Design review: a minibinder for a periplasmic heavy metal sensor from Myxococcota

The site on this periplasmic heavy metal sensor posed a mixed chemical problem. Its helices presented a long nonpolar surface interspersed with charged side chains, beside a loop rich in histidine, glycine and arginine. The 94-residue minibinder had to cover that surface while leaving the charges paired or exposed to water. All structures and effects on binding described here came from computation, and none from experiment.

Target sequence: MRRARRCHGYGHHGHGGHWHGWHHHHGRHGGRNRWMLHAALARIDATPAQERVIVGEIEKLQERMYGARTSLKDAKPDLAAAVRGPVLDDAALGALLGRVDASTGEARTAVLDALRNIHAVLDDRQRQTVGDLIDRNGGGFWRRGPYR

Starting binder: SELISLFSSDNDEDFKALIKFLQILLEKAKKEGDKKGINKIAFLLFIVSVDDNEENFKVTDSIFSKIIKKNPNDSELPIVYFAFQIFVSVDDDD

Here is the predicted structure of the unmutated complex.
């Protein structure tokens, strides 16, 4: 792959293009992902060292969130079996609900870990800027890109 | 059985059905004052948005922002939403 890409993903853009780094996928397009990340890094005036930490933490978060989603998808056969039974098996239902709780708990932990580690490398001014971005409902700044 | 299909789907029709189901769960959690349930639904929207297209992101982003507006005293939701915005921004396809 490296290759394609996809890209095309569902695009018809056959890419022999050189897209590298921490992303790699199917079904996603456009520059919004890079625009928003670069805008955030520029807004806080991140140093190259801070940028490496922040990008690394975001990549780690993405991987953990994808794992949580995949874990829920992997529960499908167990869900189908439980529903098809003549009586809903309490043990199977409990195990399923436990997996949902584990996946949502993992997602929460992943988010908090990333925020903690990013916060740790920022100075007080940068932390205030991040707080201001959050207080503006996060949406105003982040929605100025291609989502309009 | 529709519930089961919704949780394991990743195509456009199943995405729409999953979102509809999650909105029903959100309304029930809101009526019952189930703050932990509202937070779980917010994280489920986050999970569903992984590896999704721009149209589906617009849907989940809209729902997420409404959850924040309806829960102004929740100090965790704005942080989760900020992470949600950043998380999607690293999913670069070109």
């Amino acid at each position: 792959m490296r290759r394609a890409r996809r890209c095309h993903g569902y695009g018809h853009h056959g890419h022999g293009g050189h897209w590298h780094g921490w992303h790699h996928h199917h079904g996603r397009h456009g520059g919004r992902n890079r625009w928003m990340l670069h805008a955030a890094l520029a807004r806080i005036d991140a140093t190259p060292a801070q940028e490496r930490v922040i990008v690394g933490e975001i990549e780690k978060l993405q991987e953990r969130m994808y794992g949580a989603r995949t874990s829920l998808k992997d529960a499908k056969p167990d869900l189908a079996a439980a529903v098809r039974g003549p009586v809903l098996d309490d043990a199977a239902l409990g195990a399923l609900l436990g997996r949902v709780d584990a996946s949502t708990g993992e997602a929460r932990t992943a988010v908090l870990d990333a925020l903690r580690n990013i916060h740790a490398v920022l100075d007080d001014r940068q932390r205030q800027t991040v707080g201001d971005l959050i207080d503006r409902n996060g949406g105003g700044f982040w929605r100025r890109g291609p989502y309009r | 059985s529709e519930l089961i299909s919704l949780f394991s789907s990743d195509n456009d029709e199943d995405f729409k059905a999953l979102i509809k189901f999650l909105q029903i769960l959100l309304e029930k959690a809101k009526k019952e004052g189930d703050k932990k349930g509202i937070n779980k639904i917010a994280f489920l929207l986050f999970i569903v948005s992984v590896d999704d297209n721009e149209e589906n992101f617009k849907v989940t982003d809209s729902i997420f922002s409404k959850i924040i507006k309806k829960n102004p005293n929740d100090s965790e939701l704005p942080i989760v939403y900020f992470a949600f915005q950043i998380f999607v921004s690293v999913d670069d396809d070109d």

The starting binder docked mainly through helices 3 and 5, with salt bridges from its Lys40 to target Asp101 and its Glu76 to target Arg108. Each variant was built on and compared with the reference, the best binder up to that point.

1. The F43Y+S89A+D91S variant was predicted to be a much stronger binder than the starting design. Binder Tyr43 kept the phenylalanine's contacts with target Ala107, Arg108 and Val111. In the binder's tail, Ala89 still lay against target Asn33 but gave up the serine's hydrogen bonds, and position 91 remained peripheral. The pose shifted, bringing binder Phe82 against target Asn137. These contacts did not readily explain so large a gain. All three substitutions entered the reference.

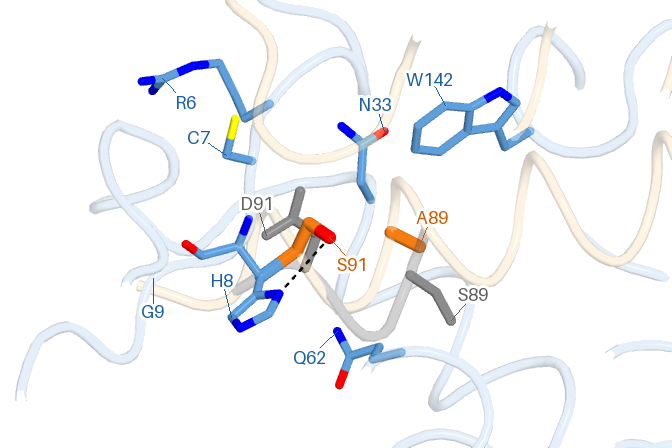
D91S and S89A near target Asn33, Gln62 and Trp142, with old side chains gray, new ones orange and target residues blue. The close-ups each come from a single predicted structure, whose polar contacts are dashed; the text follows the consensus of the predictions, so the two can differ.

2. With D92N+D93N, the modelled association seemed to hold. Binder Asn92 gained a backbone hydrogen bond to target Asn33, while Asn93 lost the aspartate's packing against target Arg34. These two tail charges appeared dispensable, and the reference was kept.

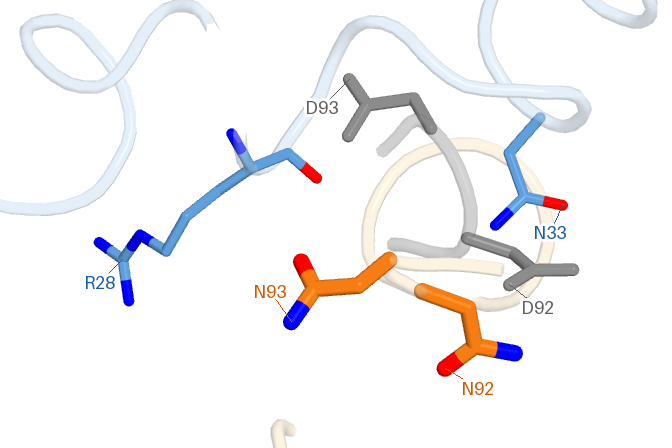
D92N and D93N near target Arg28 and Asn33, with the old binder laid onto the new pose.

3. For I47M+D92Q, predicted binding went down. In helix 3, binder Met47 retained much of the isoleucine's packing but lost target Leu72 and met Arg69 through a backbone hydrogen bond instead. Binder position 92 stayed marginal. A branched side chain may have fitted this patch better than flexible methionine, although the substitutions were not separated. Neither was kept.

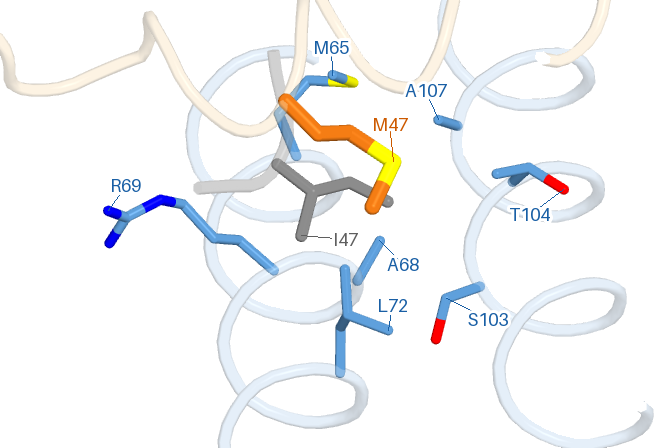
I47M among target Ala68, Arg69, Leu72, Thr104 and Ala107.

4. Once V48Y+I79D+Y81M was introduced, the computed interaction weakened sharply, and no reliable pose emerged. In the reference, binder Val48 made a backbone hydrogen bond to target Arg69, Tyr81 rested on target Gly138, and Ile79 grazed target Val111, Leu115 and Ile134. A carboxylate beside those nonpolar residues was a plausible cause, as was added bulk at binder position 48. The variant was dropped.

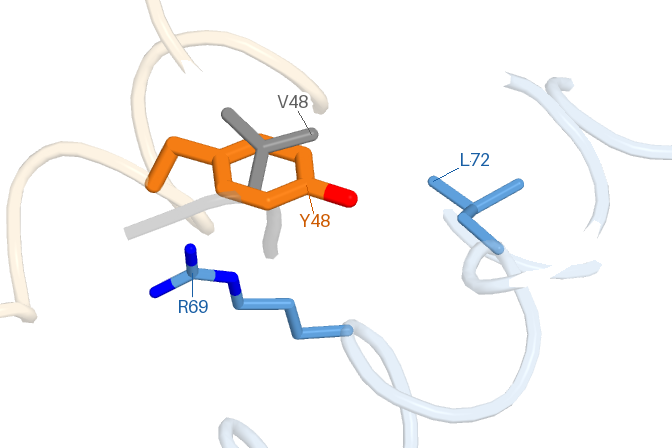
V48Y beside target Arg69 and Leu72.

5. Introducing F21I+A83Q greatly lowered the predicted affinity and left the binder's placement uncertain. Binder Phe21, in helix 2, had contacted target Leu96, and Ala83, in helix 5, had sat against target Val111. Glutamine may have been too large and polar for the alanine's place, but the lost aromatic ring could also have mattered. The reference stood.

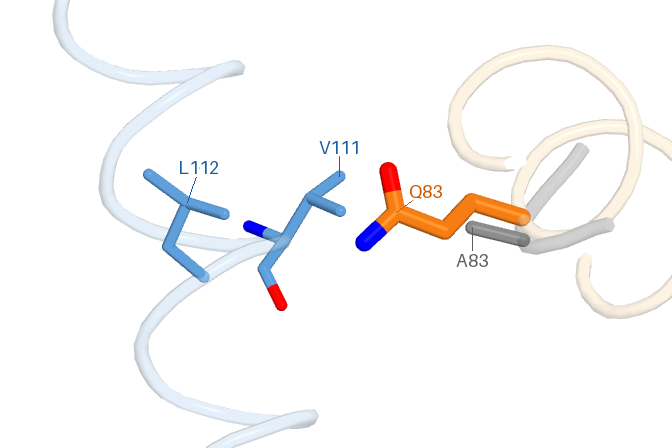
A83Q near target Val111 and Leu112, with the variant laid onto the earlier pose.

6. The main point about F57Y+S91A was that it left the modelled interaction about the same. Neither ring at binder position 57, in helix 4, engaged the target steadily, and tail position 91 only brushed it as serine or alanine. Both hydroxyl changes therefore lay away from the main packing, and neither was adopted.

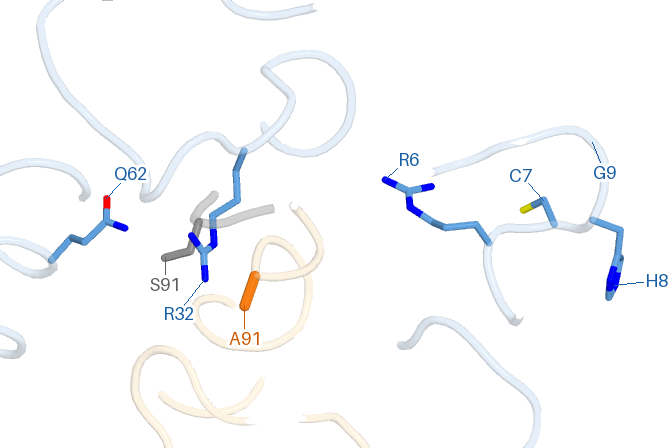
S91A near target Arg32 and Gln62.

7. The Y81H+D92N variant was a stronger predicted binder than the reference. In helix 5, binder His81 touched target Gly138 more lightly than tyrosine had, and Asn92 only skimmed target Asn33. As the pose shifted, binder Ile4 and Ser8 reached target Leu79 and Lys76, respectively, and binder Asp10 formed a salt bridge with target Lys73. The gain may have come from those distant contacts. Both substitutions were carried forward.

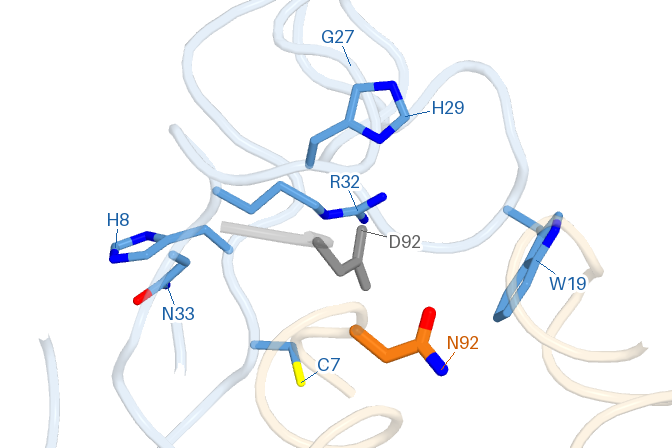
D92N near target Gly27, His29, Arg32 and Asn33.

8. With K36E+E54R+K58D, the computed association appeared unchanged. Binder Glu36, in helix 3, formed a new salt bridge with target Arg108, while binder positions 54 and 58 still lacked steady contacts. The bridge may have added little because binder Glu76 already paired with that arginine. The reference was retained.

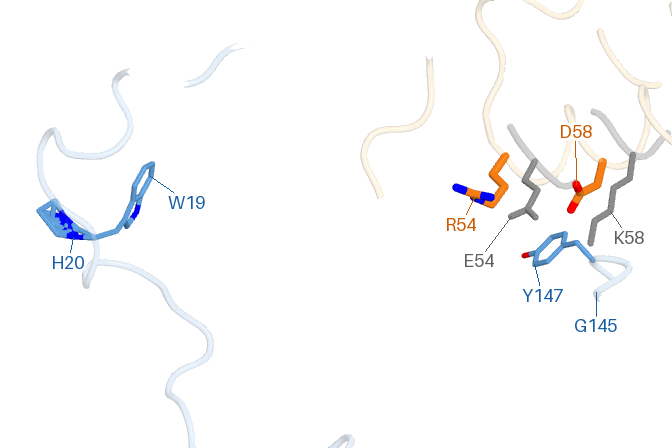
E54R and K58D with target Trp19, His20, Gly145 and Tyr147.

9. For S65H+Q85S, predicted binding stayed put. Shortening binder Gln85 in helix 5 removed its packing on target Gly138 and left only a light touch on Trp142, while binder His65, in helix 4, just reached target Asn137. The glutamine's contacts seemed expendable or offset elsewhere. Neither substitution was kept.

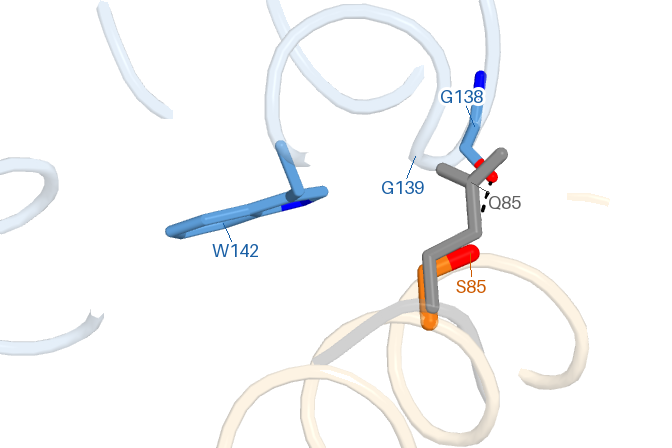
Q85S beside target Gly138, Gly139 and Trp142.

10. Once I4F+K40Y+I47Y was introduced, the predicted interaction weakened greatly, and the binder could not be placed with confidence. Binder Ile4 had packed against target Leu79 and Val83, Lys40 had paired with target Asp101, and Ile47 had nestled among target Ala68, Thr104 and Ala107. Crowding by the rings, loss of the salt bridge, or both could have been responsible. The variant was discarded.

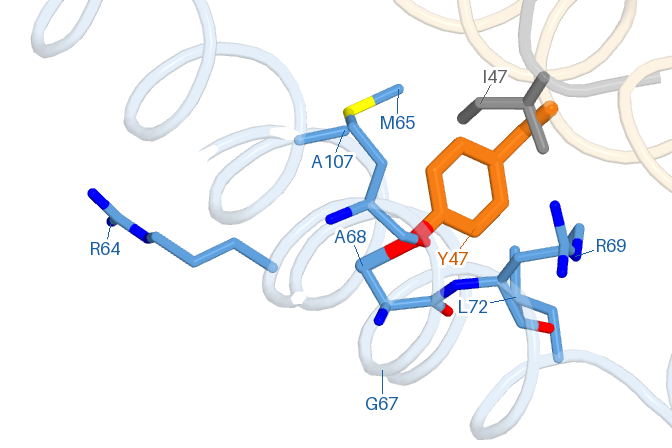
I47Y among target Met65, Ala68, Arg69, Leu72 and Ala107.

11. Introducing F7Y+P78Q lowered the expected affinity. In helix 1, binder Tyr7 lost the backbone hydrogen bond that phenylalanine had made to target Arg69. In helix 5, Gln78 only grazed target Ile134, as proline had. The shifted pose broke the salt bridges from binder Asp10 and Asp51 to target Lys73, which may have outweighed new contacts with target Asn137. The reference stayed.

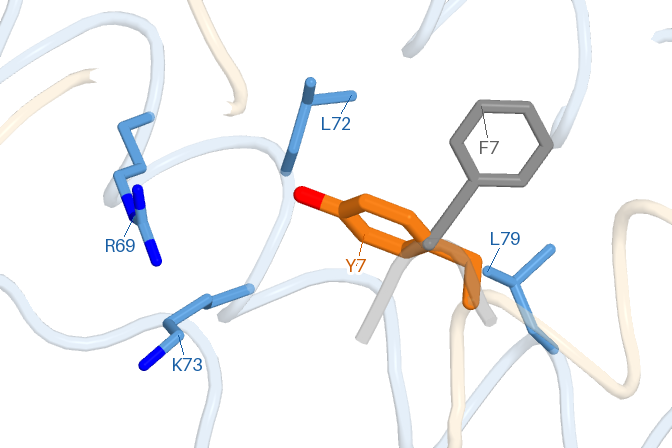
F7Y near target Arg69, Leu72, Lys73 and Leu79.

12. The main point about E2L+E54R+F87V was that it strengthened the modelled interaction. In helix 5, binder Val87 kept target Gln62, exchanged Tyr66 for Leu61, and gained a backbone hydrogen bond to Arg34. Binder Arg54 now lay against target Tyr147, while position 2 still made no steady contact. Binder Ile47, Phe57 and Ile79 gained packing on target Met65, Met36 and Ile134, respectively. The smaller valine may have let the helices settle against this nonpolar surface, but its effect was not isolated. All three substitutions joined the reference.

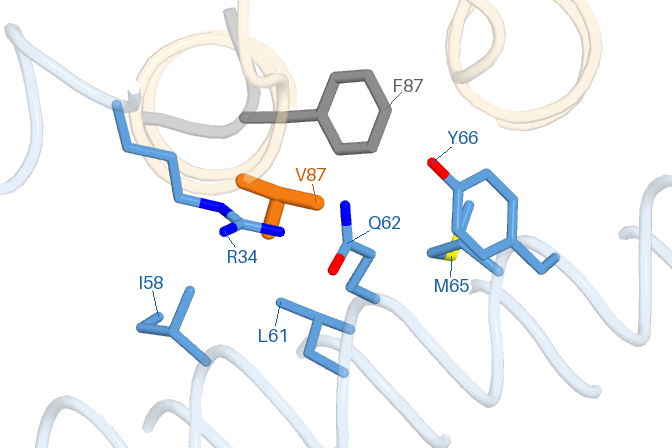
F87V among target Arg34, Leu61, Gln62 and Tyr66.

13. The E76R+H81A+F82M variant was predicted to be a weaker binder than the reference. Reversing the charge at binder position 76 removed the salt bridge to target Arg108. Binder Met82 kept target Leu133 and Ile134 but traded Trp142 for Asn137, and binder position 81 had no steady contact either way. The lost ion pair and the lost aromatic contact were both plausible costs. The variant was set aside.

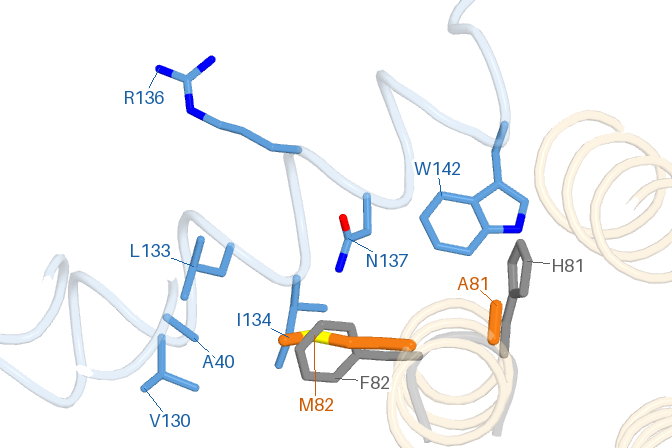
F82M and H81A near target Leu133, Ile134, Asn137 and Trp142.

14. With K58D+Q85L, the predicted association seemed to hold. Binder Leu85 rested on target Met36 as glutamine had, and Asp58 lost only a glancing contact with target Tyr147. A more hydrophobic side chain at position 85 brought no evident benefit, and the reference was unchanged.

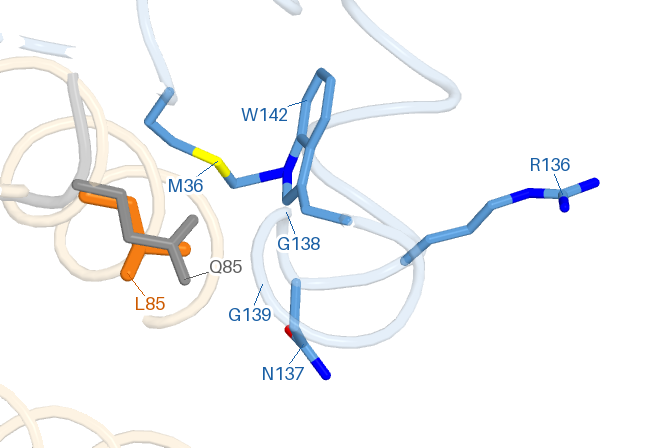
Q85L near target Met36, Gly138 and Trp142.

15. For F57Y+F82V, computed binding went down. Binder Tyr57 lost the phenylalanine's contact with target Met36. Binder Val82 kept target Ile134 and gained Gly138, but no longer packed against Leu133 or Trp142, suggesting that valine was too short for this patch. F57Y had been tolerated in variant 6, before that position engaged the target, so it could have contributed here too. Neither substitution was kept.

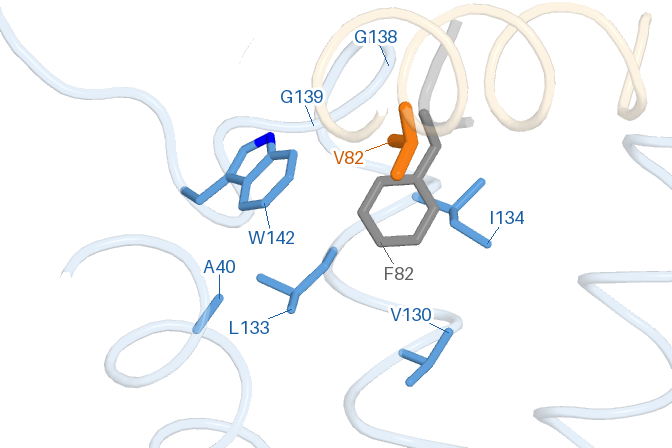
F82V near target Leu133, Ile134, Gly138 and Trp142.

The best design overall was variant 12, which carried E2L+F43Y+E54R+Y81H+F87V+S89A+D91S+D92N. It had a confidently modelled interface and was predicted to bind far better than the starting design.

Final binder: SLLISLFSSDNDEDFKALIKFLQILLEKAKKEGDKKGINKIAYLLFIVSVDDNRENFKVTDSIFSKIIKKNPNDSELPIVHFAFQIVVAVSNDD

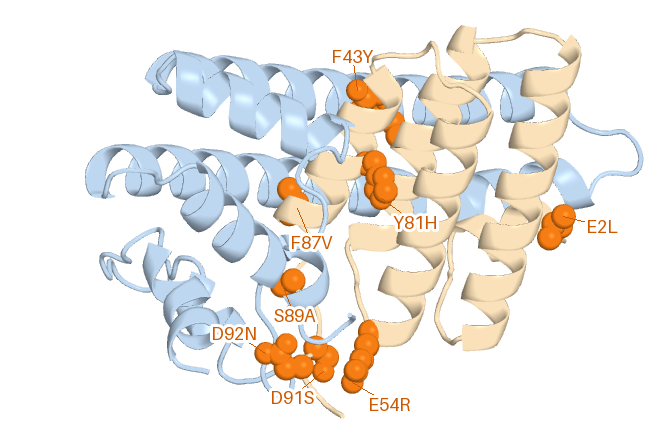
The final complex, with the target pale blue, the binder pale orange and side chains that differ from the start as orange spheres.

The predictions favored a closely fitted, largely nonpolar face on binder helices 3 and 5, although every variant combined substitutions, so single-position preferences remained inferences. That face had an aromatic ring at 43 against target Arg108 and Val111, isoleucine at 47 between target Ala68 and Ala107, and phenylalanine at 82 against target Leu133, Ile134 and Trp142, with small side chains at 83 and 87. Binder Lys40 and Glu76 complemented target Asp101 and Arg108, while binder Ile4 and Phe7 extended the packing to target Leu79, and binder Phe57 to target Met36. Binder positions 58, 85 and 91 to 93 tolerated change. The predictions disfavored variants that added bulk at binder position 47 or 83, put a charge at 79, removed the ring at 82, or broke the flanking salt bridges.